# Varying an antibody Fv against DivIVA

The target was the cell division protein DivIVA from Bacillales.

Target sequence: MENKIFTLSEANELLPQLKADLTRLQNLTKQFEKQYMDYQKEKTDFEQAFVAEQGSMDPFFEQESQLEFMKMEADLLIENFARKGVQLKMINPGLIDFPAVLDGEDILICWKEGEERVSHYHGWNDGFAGRKEFPQ

Starting Fv, numbered sequentially along each chain: VH: EVKLLESGGGLVQPGGSQKLSCAASGFTSQALWMSWVRQAPGKGLEWIGEINWAFGFKNYTPSLKDKFIISRDNAKNTLYLQMSKVRSEDTALYYCARSTRRRLLYWGQGTTLTVSS VL: DIVMTQAAFSNPVTLGTSASISCRSSKSLERRRKQTYLYWYLQKPGQSPQLLIYQGSNLASGVPDRFSSSGSGTDFTLRISRVEAEDVGVYYCAQGSLFSYTFGGGTKLEIK

Co-folded model of the target and the binder:
Amino acid sequence: MENKIFTLSEANELLPQLKADLTRLQNLTKQFEKQYMDYQKEKTDFEQAFVAEQGSMDPFFEQESQLEFMKMEADLLIENFARKGVQLKMINPGLIDFPAVLDGEDILICWKEGEERVSHYHGWNDGFAGRKEFPQ
Amino acid sequence: EVKLLESGGGLVQPGGSQKLSCAASGFTSQALWMSWVRQAPGKGLEWIGEINWAFGFKNYTPSLKDKFIISRDNAKNTLYLQMSKVRSEDTALYYCARSTRRRLLYWGQGTTLTVSS
Amino acid sequence: DIVMTQAAFSNPVTLGTSASISCRSSKSLERRRKQTYLYWYLQKPGQSPQLLIYQGSNLASGVPDRFSSSGSGTDFTLRISRVEAEDVGVYYCAQGSLFSYTFGGGTKLEIK
């Protein structure tokens, strides 16, 4: 899938699924970060209050297990973009590149979150700042 | 082929600051996790911390948390390690590594930082 | 903080015989669903580390099956059957829990 070459039409056909995947990933990473911050604070508070007692059970096993599961799910969602042949450059805001060819040259078709459709491209070395709109 | 190339090492005075870079190539920008690991001369490996490439979540070895800042620039495909108030104990070979599911599979050759007066 | 403990040296071994390298963690590395967050790395002289074993006992891609890892909980052993000259280097065990990664001090394998 990393070798797929997209047309503009193919990129736009895939975009609805990519938007859904991106939203799921954004929600999951927000939840993960909040639970991690809560976990960190709770663990720090516990360690500061817990003194001289030996042989404590792991009171955070369930929280850690949940965070492990969320981390694994996020990793799989991120990998899923590569399996579809696209490059997830950023998740907040979303920035997705599609390998393509224009006039015999390798380019990247580019979508930024907030854009209604895929309509821009740039050279492999130009990055987001150098992107251009396709002629209509 | 995945390639990782560290740079930015060299001689730094005690109390100074330094920023190391790790240029990544040969894989998609969807790299899941990148780590910094150091090795003082004649010593073992010490994991410094990691960053998730996609959403920027960071973890550090707790005792090193206040000394190092890990960051990345997804557009340049580059990982950074910023350090401050360096001491002679920070003299080491600094590796970047890419991990998948806690497996540090791809390592650079490292860049050497030497802290001396 | 999980501490990983290894002896600094193994007994020198004769080529073609077996070697064992021990590792102990300060806390159990067993997780739900029989996952073990134990890893083994080899650093050959002048090279970057390379992964040998992941998640307890799984061989990394390209690693010969004469390498194996056994143990559970806090005590782990890397075994190398039929030691070859290319096996010389420092062997690190590591734990890779969700929020940290910790290497042992390393065990140097020497050939007689």

All structures and effects on binding were computed by a predictive model rather than measured.

## VH N52E and VL Y37R

VH Asn52 grazed the target's Asp75 and Ile78, while VL Tyr37 lay against its Glu68. The predicted effect on binding, relative to the starting template, was a large reduction, and both swaps were dropped.

VL Arg37 paired with Glu68, but VH Glu52 found no lasting partner, the Fv shifted, and VH Trp33 lost its hydrogen bond to Asp75. Placing a carboxylate near Asp75 may have been costly.

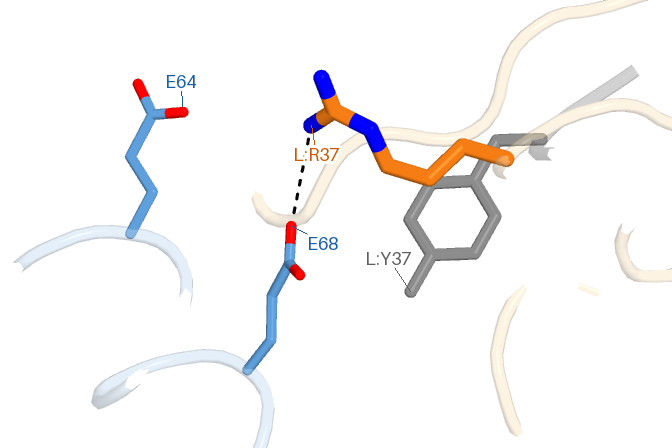
VL Y37R beside Glu64 and Glu68, with the old side chain gray, the new one orange and target residues blue. Each close-up shows one of several predicted models, with close polar atoms joined by dashes; the text goes by what most predictions agree on, which may be fewer bonds.

## VL F99W

VL Phe99 nestled against the target's Phe32, Tyr36, Tyr39 and Leu67. In the model, this variant looked like a worse binder than the template and was discarded.

VL Trp99 retained only Tyr36 and Leu67, and the VH Trp33 bond to Asp75 disappeared. The larger indole probably fitted this hydrophobic patch poorly.

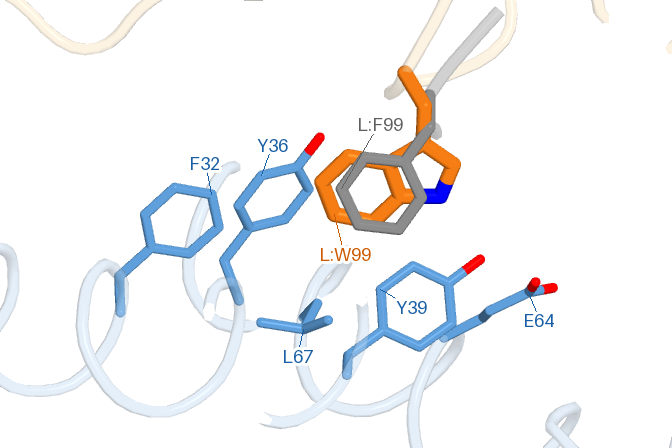
VL F99W with target Phe32, Tyr36, Tyr39 and Leu67.

## VH L32P

VH Leu32 rested on the target's Asp75, Ile78 and Glu79. The proline variant was predicted to bind more tightly and became the template.

VH Pro32 kept only Ile78, while VH Thr100 gained a hydrogen bond to Glu79. Proline may have steadied CDR-H1 or eased crowding beside the acids.

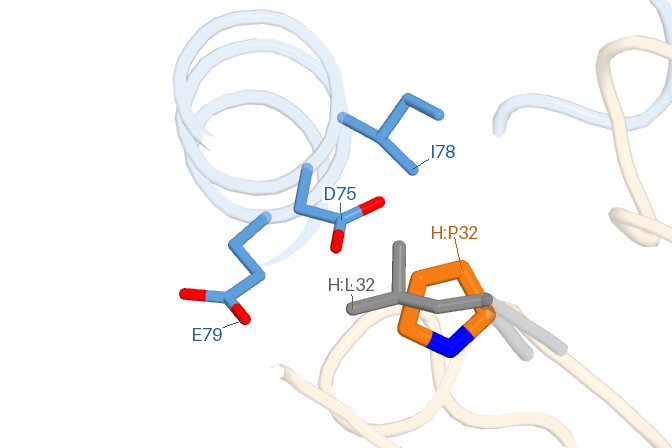
VH L32P with target Asp75, Ile78 and Glu79.

## VH S29Y

VH Ser29 only brushed the target's Ile78, Glu79 and Ala82. Introducing tyrosine had essentially no computed effect on binding, so the template stood.

VH Tyr29 hydrogen-bonded to Gln87 and leaned on Lys89, but VL contacts with Asp58, Ser65 and Glu68 were lost, perhaps cancelling the gain.

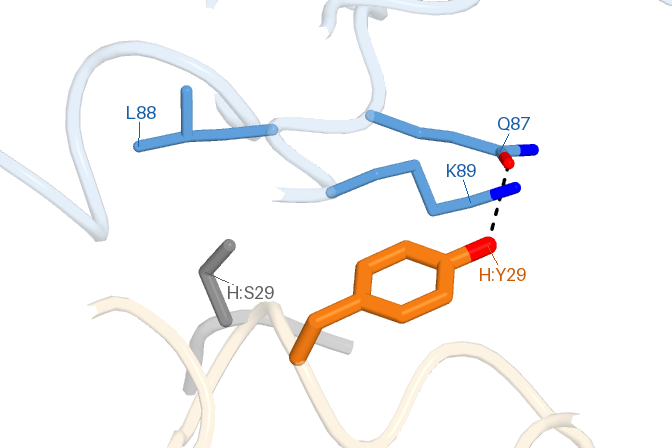
VH S29Y with target Gln87, Leu88 and Lys89, the old binder superimposed on the new pose.

## VH T100N and R101T

Both VH residues engaged the target's Glu79, Thr100 by a hydrogen bond and Arg101 by a salt bridge. The variant performed worse than the template in the prediction and was dropped.

VH Asn100 and Thr101 merely skimmed Glu79 and Asp75, respectively. Leaving Glu79 without either partner was the likely cost.

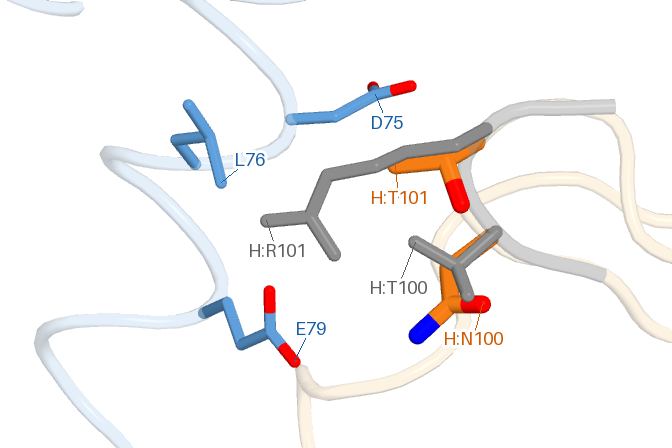
VH T100N and R101T with target Asp75, Leu76 and Glu79.

## VH A54L and F55W

VH Ala54 contacted the target's Leu88 and Ile91, sharing a backbone hydrogen bond with the latter. VH Phe55 sat against Thr29, Phe32, Glu33 and Ile91. The pair was predicted to benefit binding and entered the template.

VH Leu54 gave up the backbone bond but added Lys89, while VH Trp55 left Ile91 and hydrogen-bonded to Glu33. Fuller packing, the indole's hydrogen bond, or both could have helped.

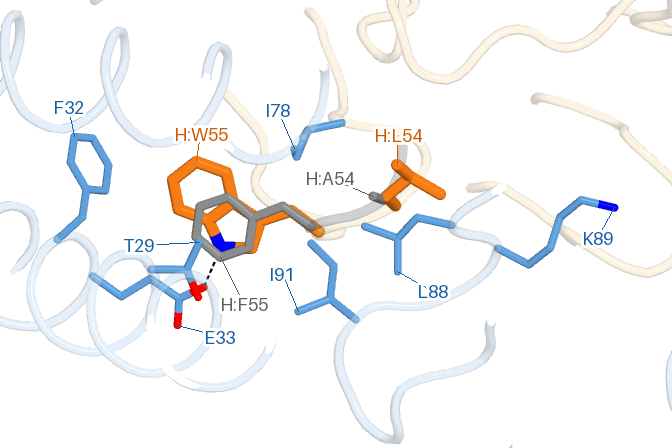
VH A54L and F55W with target Thr29, Phe32, Glu33, Leu88, Lys89 and Ile91.

## VH W53L, VL S97R and VL L98G

VH Trp53 and VL Ser97 had no consistent target contact. VL Leu98 touched Phe32, Leu67, Glu68 and Lys71, its backbone bonding to Lys71. The computed effect was an improvement, and all three swaps were carried forward.

VL Arg97 formed salt bridges with Asp58 and Glu64, and the VL Gly98 backbone bonded to Glu68. VH Leu53 made no contact, but VH Leu54 regained its backbone bond to Ile91. Arginine plausibly suited the acidic patch, though no swap was tested alone.

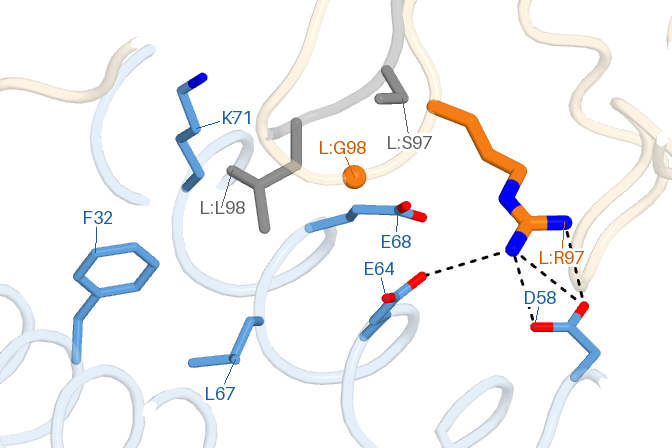
VL S97R and L98G with target Asp58, Glu64, Leu67, Glu68 and Lys71.

## VL R32S

VL Arg32 by then lay loosely near the target's Glu62, Ser65 and Gln66. The modelled variant looked neither better nor worse than the template and was not kept.

VL Ser32 just reached Phe61, suggesting that the arginine had been contributing little.

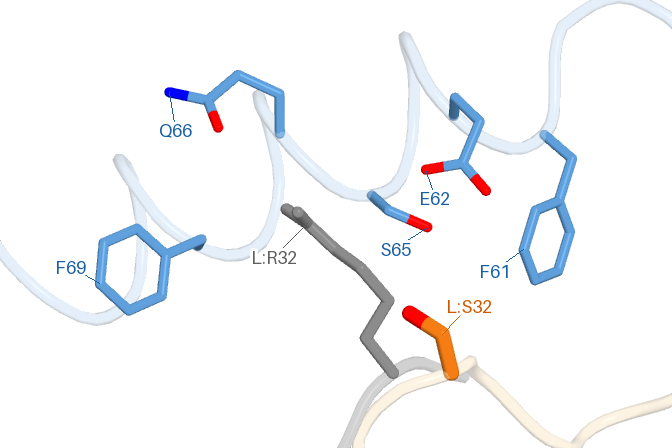
VL R32S with target Phe61, Glu62, Ser65 and Gln66.

## VH P32W and VL R97H

VH Pro32 lay on the target's Ile78, and VL Arg97 bridged Asp58 and Glu64. Predicted binding was about as tight as before, leaving the template unchanged.

VH Trp32 still met Ile78, while VL His97 made a hydrogen bond to Glu64. Unless the swaps offset each other, neither proline's rigidity nor arginine's salt bridges were essential.

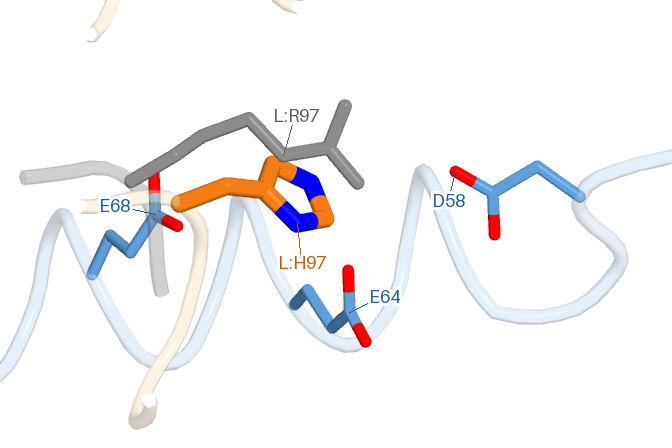
VL R97H with target Asp58, Glu64 and Glu68.

## VH S29G and VL Y37M

VH Ser29 grazed the target's Ile78, Ala82 and Leu88, and VL Tyr37 rested on Glu68. These swaps had no appreciable effect on modelled binding and were left out.

VH Gly29 stayed peripheral and VL Met37 made no stable contact. VH contacts with Ile78 and Ile91 also thinned, apparently at little cost.

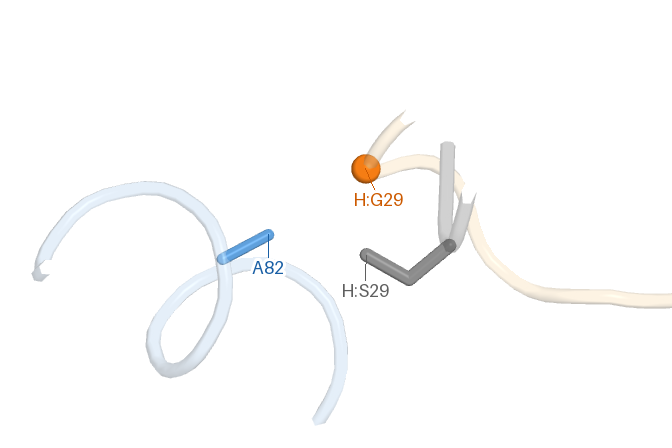
VH S29G near target Ala82, the old binder superimposed on the new pose.

## VH P32I, VH W55F and VL R32K

VH Pro32 touched the target's Ile78, while VH Trp55 covered Thr29, Phe32 and Ile91 and bonded to Glu33. VL Arg32 hovered near Glu62, Ser65 and Gln66. The variant was predicted to perform worse than the template and was set aside.

VH Ile32 added Asp75 and VL Lys32 paired with Glu62, but VH Phe55 held only Thr29, and VH Trp33 and Glu50 lost their contacts with Lys71. Removing the indole was a plausible cause, though not an isolated one.

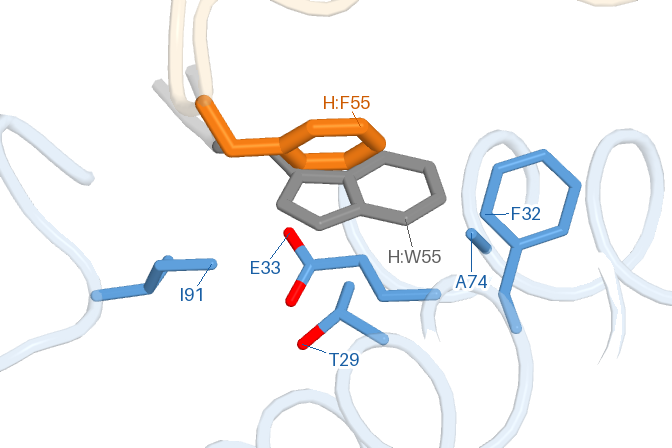
VH W55F with target Thr29, Phe32, Glu33 and Ile91.

## VH W33K and VL F99L

VH Trp33 lay along the target's Lys71 and bonded to Asp75, while VL Phe99 occupied the patch around Tyr36. The pair was predicted to be detrimental to binding and was dropped.

VH Lys33 paired with Asp75 but brought positive charge close to Lys71. VL Leu99 lost Phe32 and picked up Glu68, and the Fv shifted. Repulsion, the missing aromatic rings, or both were probably responsible.

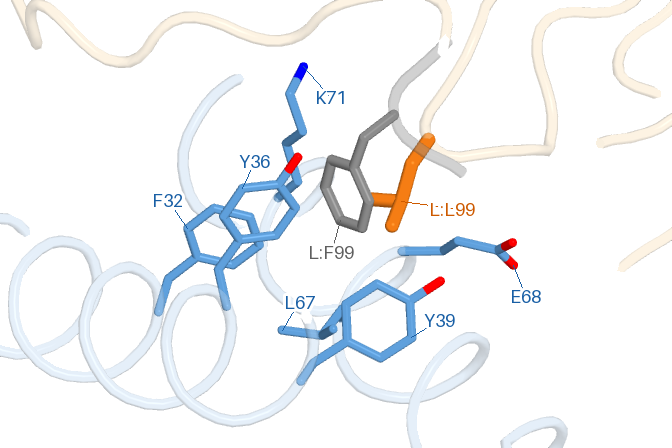
VL F99L with target Phe32, Tyr36, Tyr39, Leu67 and Glu68.

## VH E50D and F57L

VH Glu50 formed a salt bridge with the target's Lys71, and VH Phe57 contacted Phe32 and Tyr36. The computed effect was neutral, so the template stayed.

VH Asp50, presumably too short, lost the bridge, while VH Leu57 preserved both hydrophobic contacts. New contacts elsewhere, including VL Arg31 with Asp58, may have compensated.

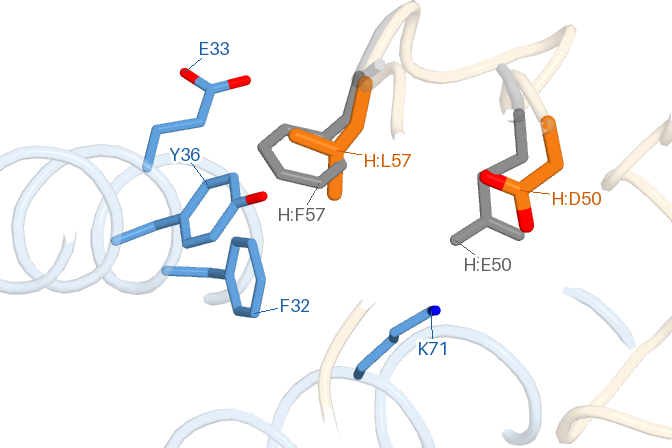
VH E50D and F57L with target Phe32, Tyr36 and Lys71.

## VH Q30S, VH L104M and VL Y37A

VH Gln30 brushed the target's Glu79 and Ala82, VH Leu104 had no stable contact, and VL Tyr37 lay on Glu68. The variant looked equivalent to the template in the model and was not adopted.

VH Ser30 remained marginal, and neither VH Met104 nor VL Ala37 engaged the target. The tyrosine again seemed dispensable.

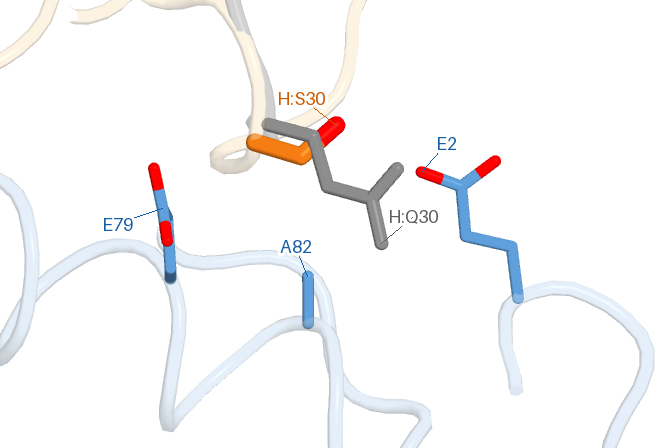
VH Q30S with target Glu79 and Ala82.

## The final design and what the predictions favor

The best design carried VH L32P, W53L, A54L and F55W with VL S97R and L98G. It was predicted to bind far better than the starting Fv, with a confidently modelled interface.

Final sequence: VH: EVKLLESGGGLVQPGGSQKLSCAASGFTSQAPWMSWVRQAPGKGLEWIGEINLLWGFKNYTPSLKDKFIISRDNAKNTLYLQMSKVRSEDTALYYCARSTRRRLLYWGQGTTLTVSS VL: DIVMTQAAFSNPVTLGTSASISCRSSKSLERRRKQTYLYWYLQKPGQSPQLLIYQGSNLASGVPDRFSSSGSGTDFTLRISRVEAEDVGVYYCAQGRGFSYTFGGGTKLEIK

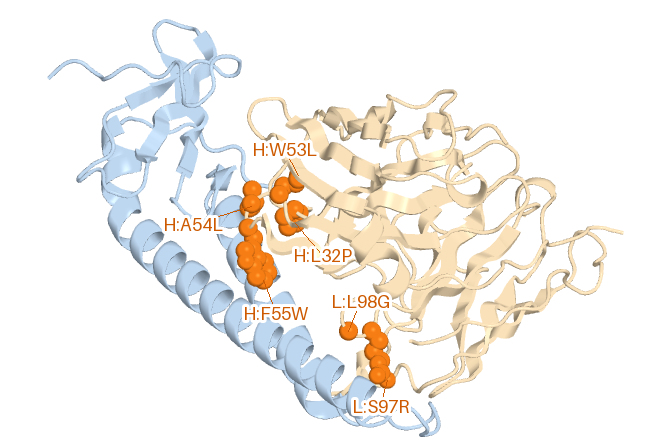
The final complex, with the target pale blue, the binder pale orange and side chains that differ from the start as orange spheres.

The predictions favored hydrophobic packing combined with well-placed polar partners. The target's Phe32, Tyr36, Tyr39 and Leu67 suited phenylalanine at VL 99, flanked by phenylalanine or leucine at VH 57. Leucine at VH 54 covered Ile78, Leu88 and Ile91, beside proline at VH 32. Tryptophans at VH 33 and 55 supplied both packing and hydrogen bonds, to Asp75 and Glu33 respectively.

The target's acids favored donors and cations: VH Thr100 and Arg101 for Glu79, and VL Arg31 and Arg97, next to a small Gly98, for Asp58, Glu64 and Glu68. VH 29 and 30 and VL 32 and 37 tolerated several swaps.

The models argued against enlarging VL Phe99 or stripping Glu79 of both partners. Less certainly, since these swaps came in combinations, they disfavored an acid at VH 52, lysine at VH 33 and reverting VH Trp55. A new salt bridge was no guarantee of better predicted binding.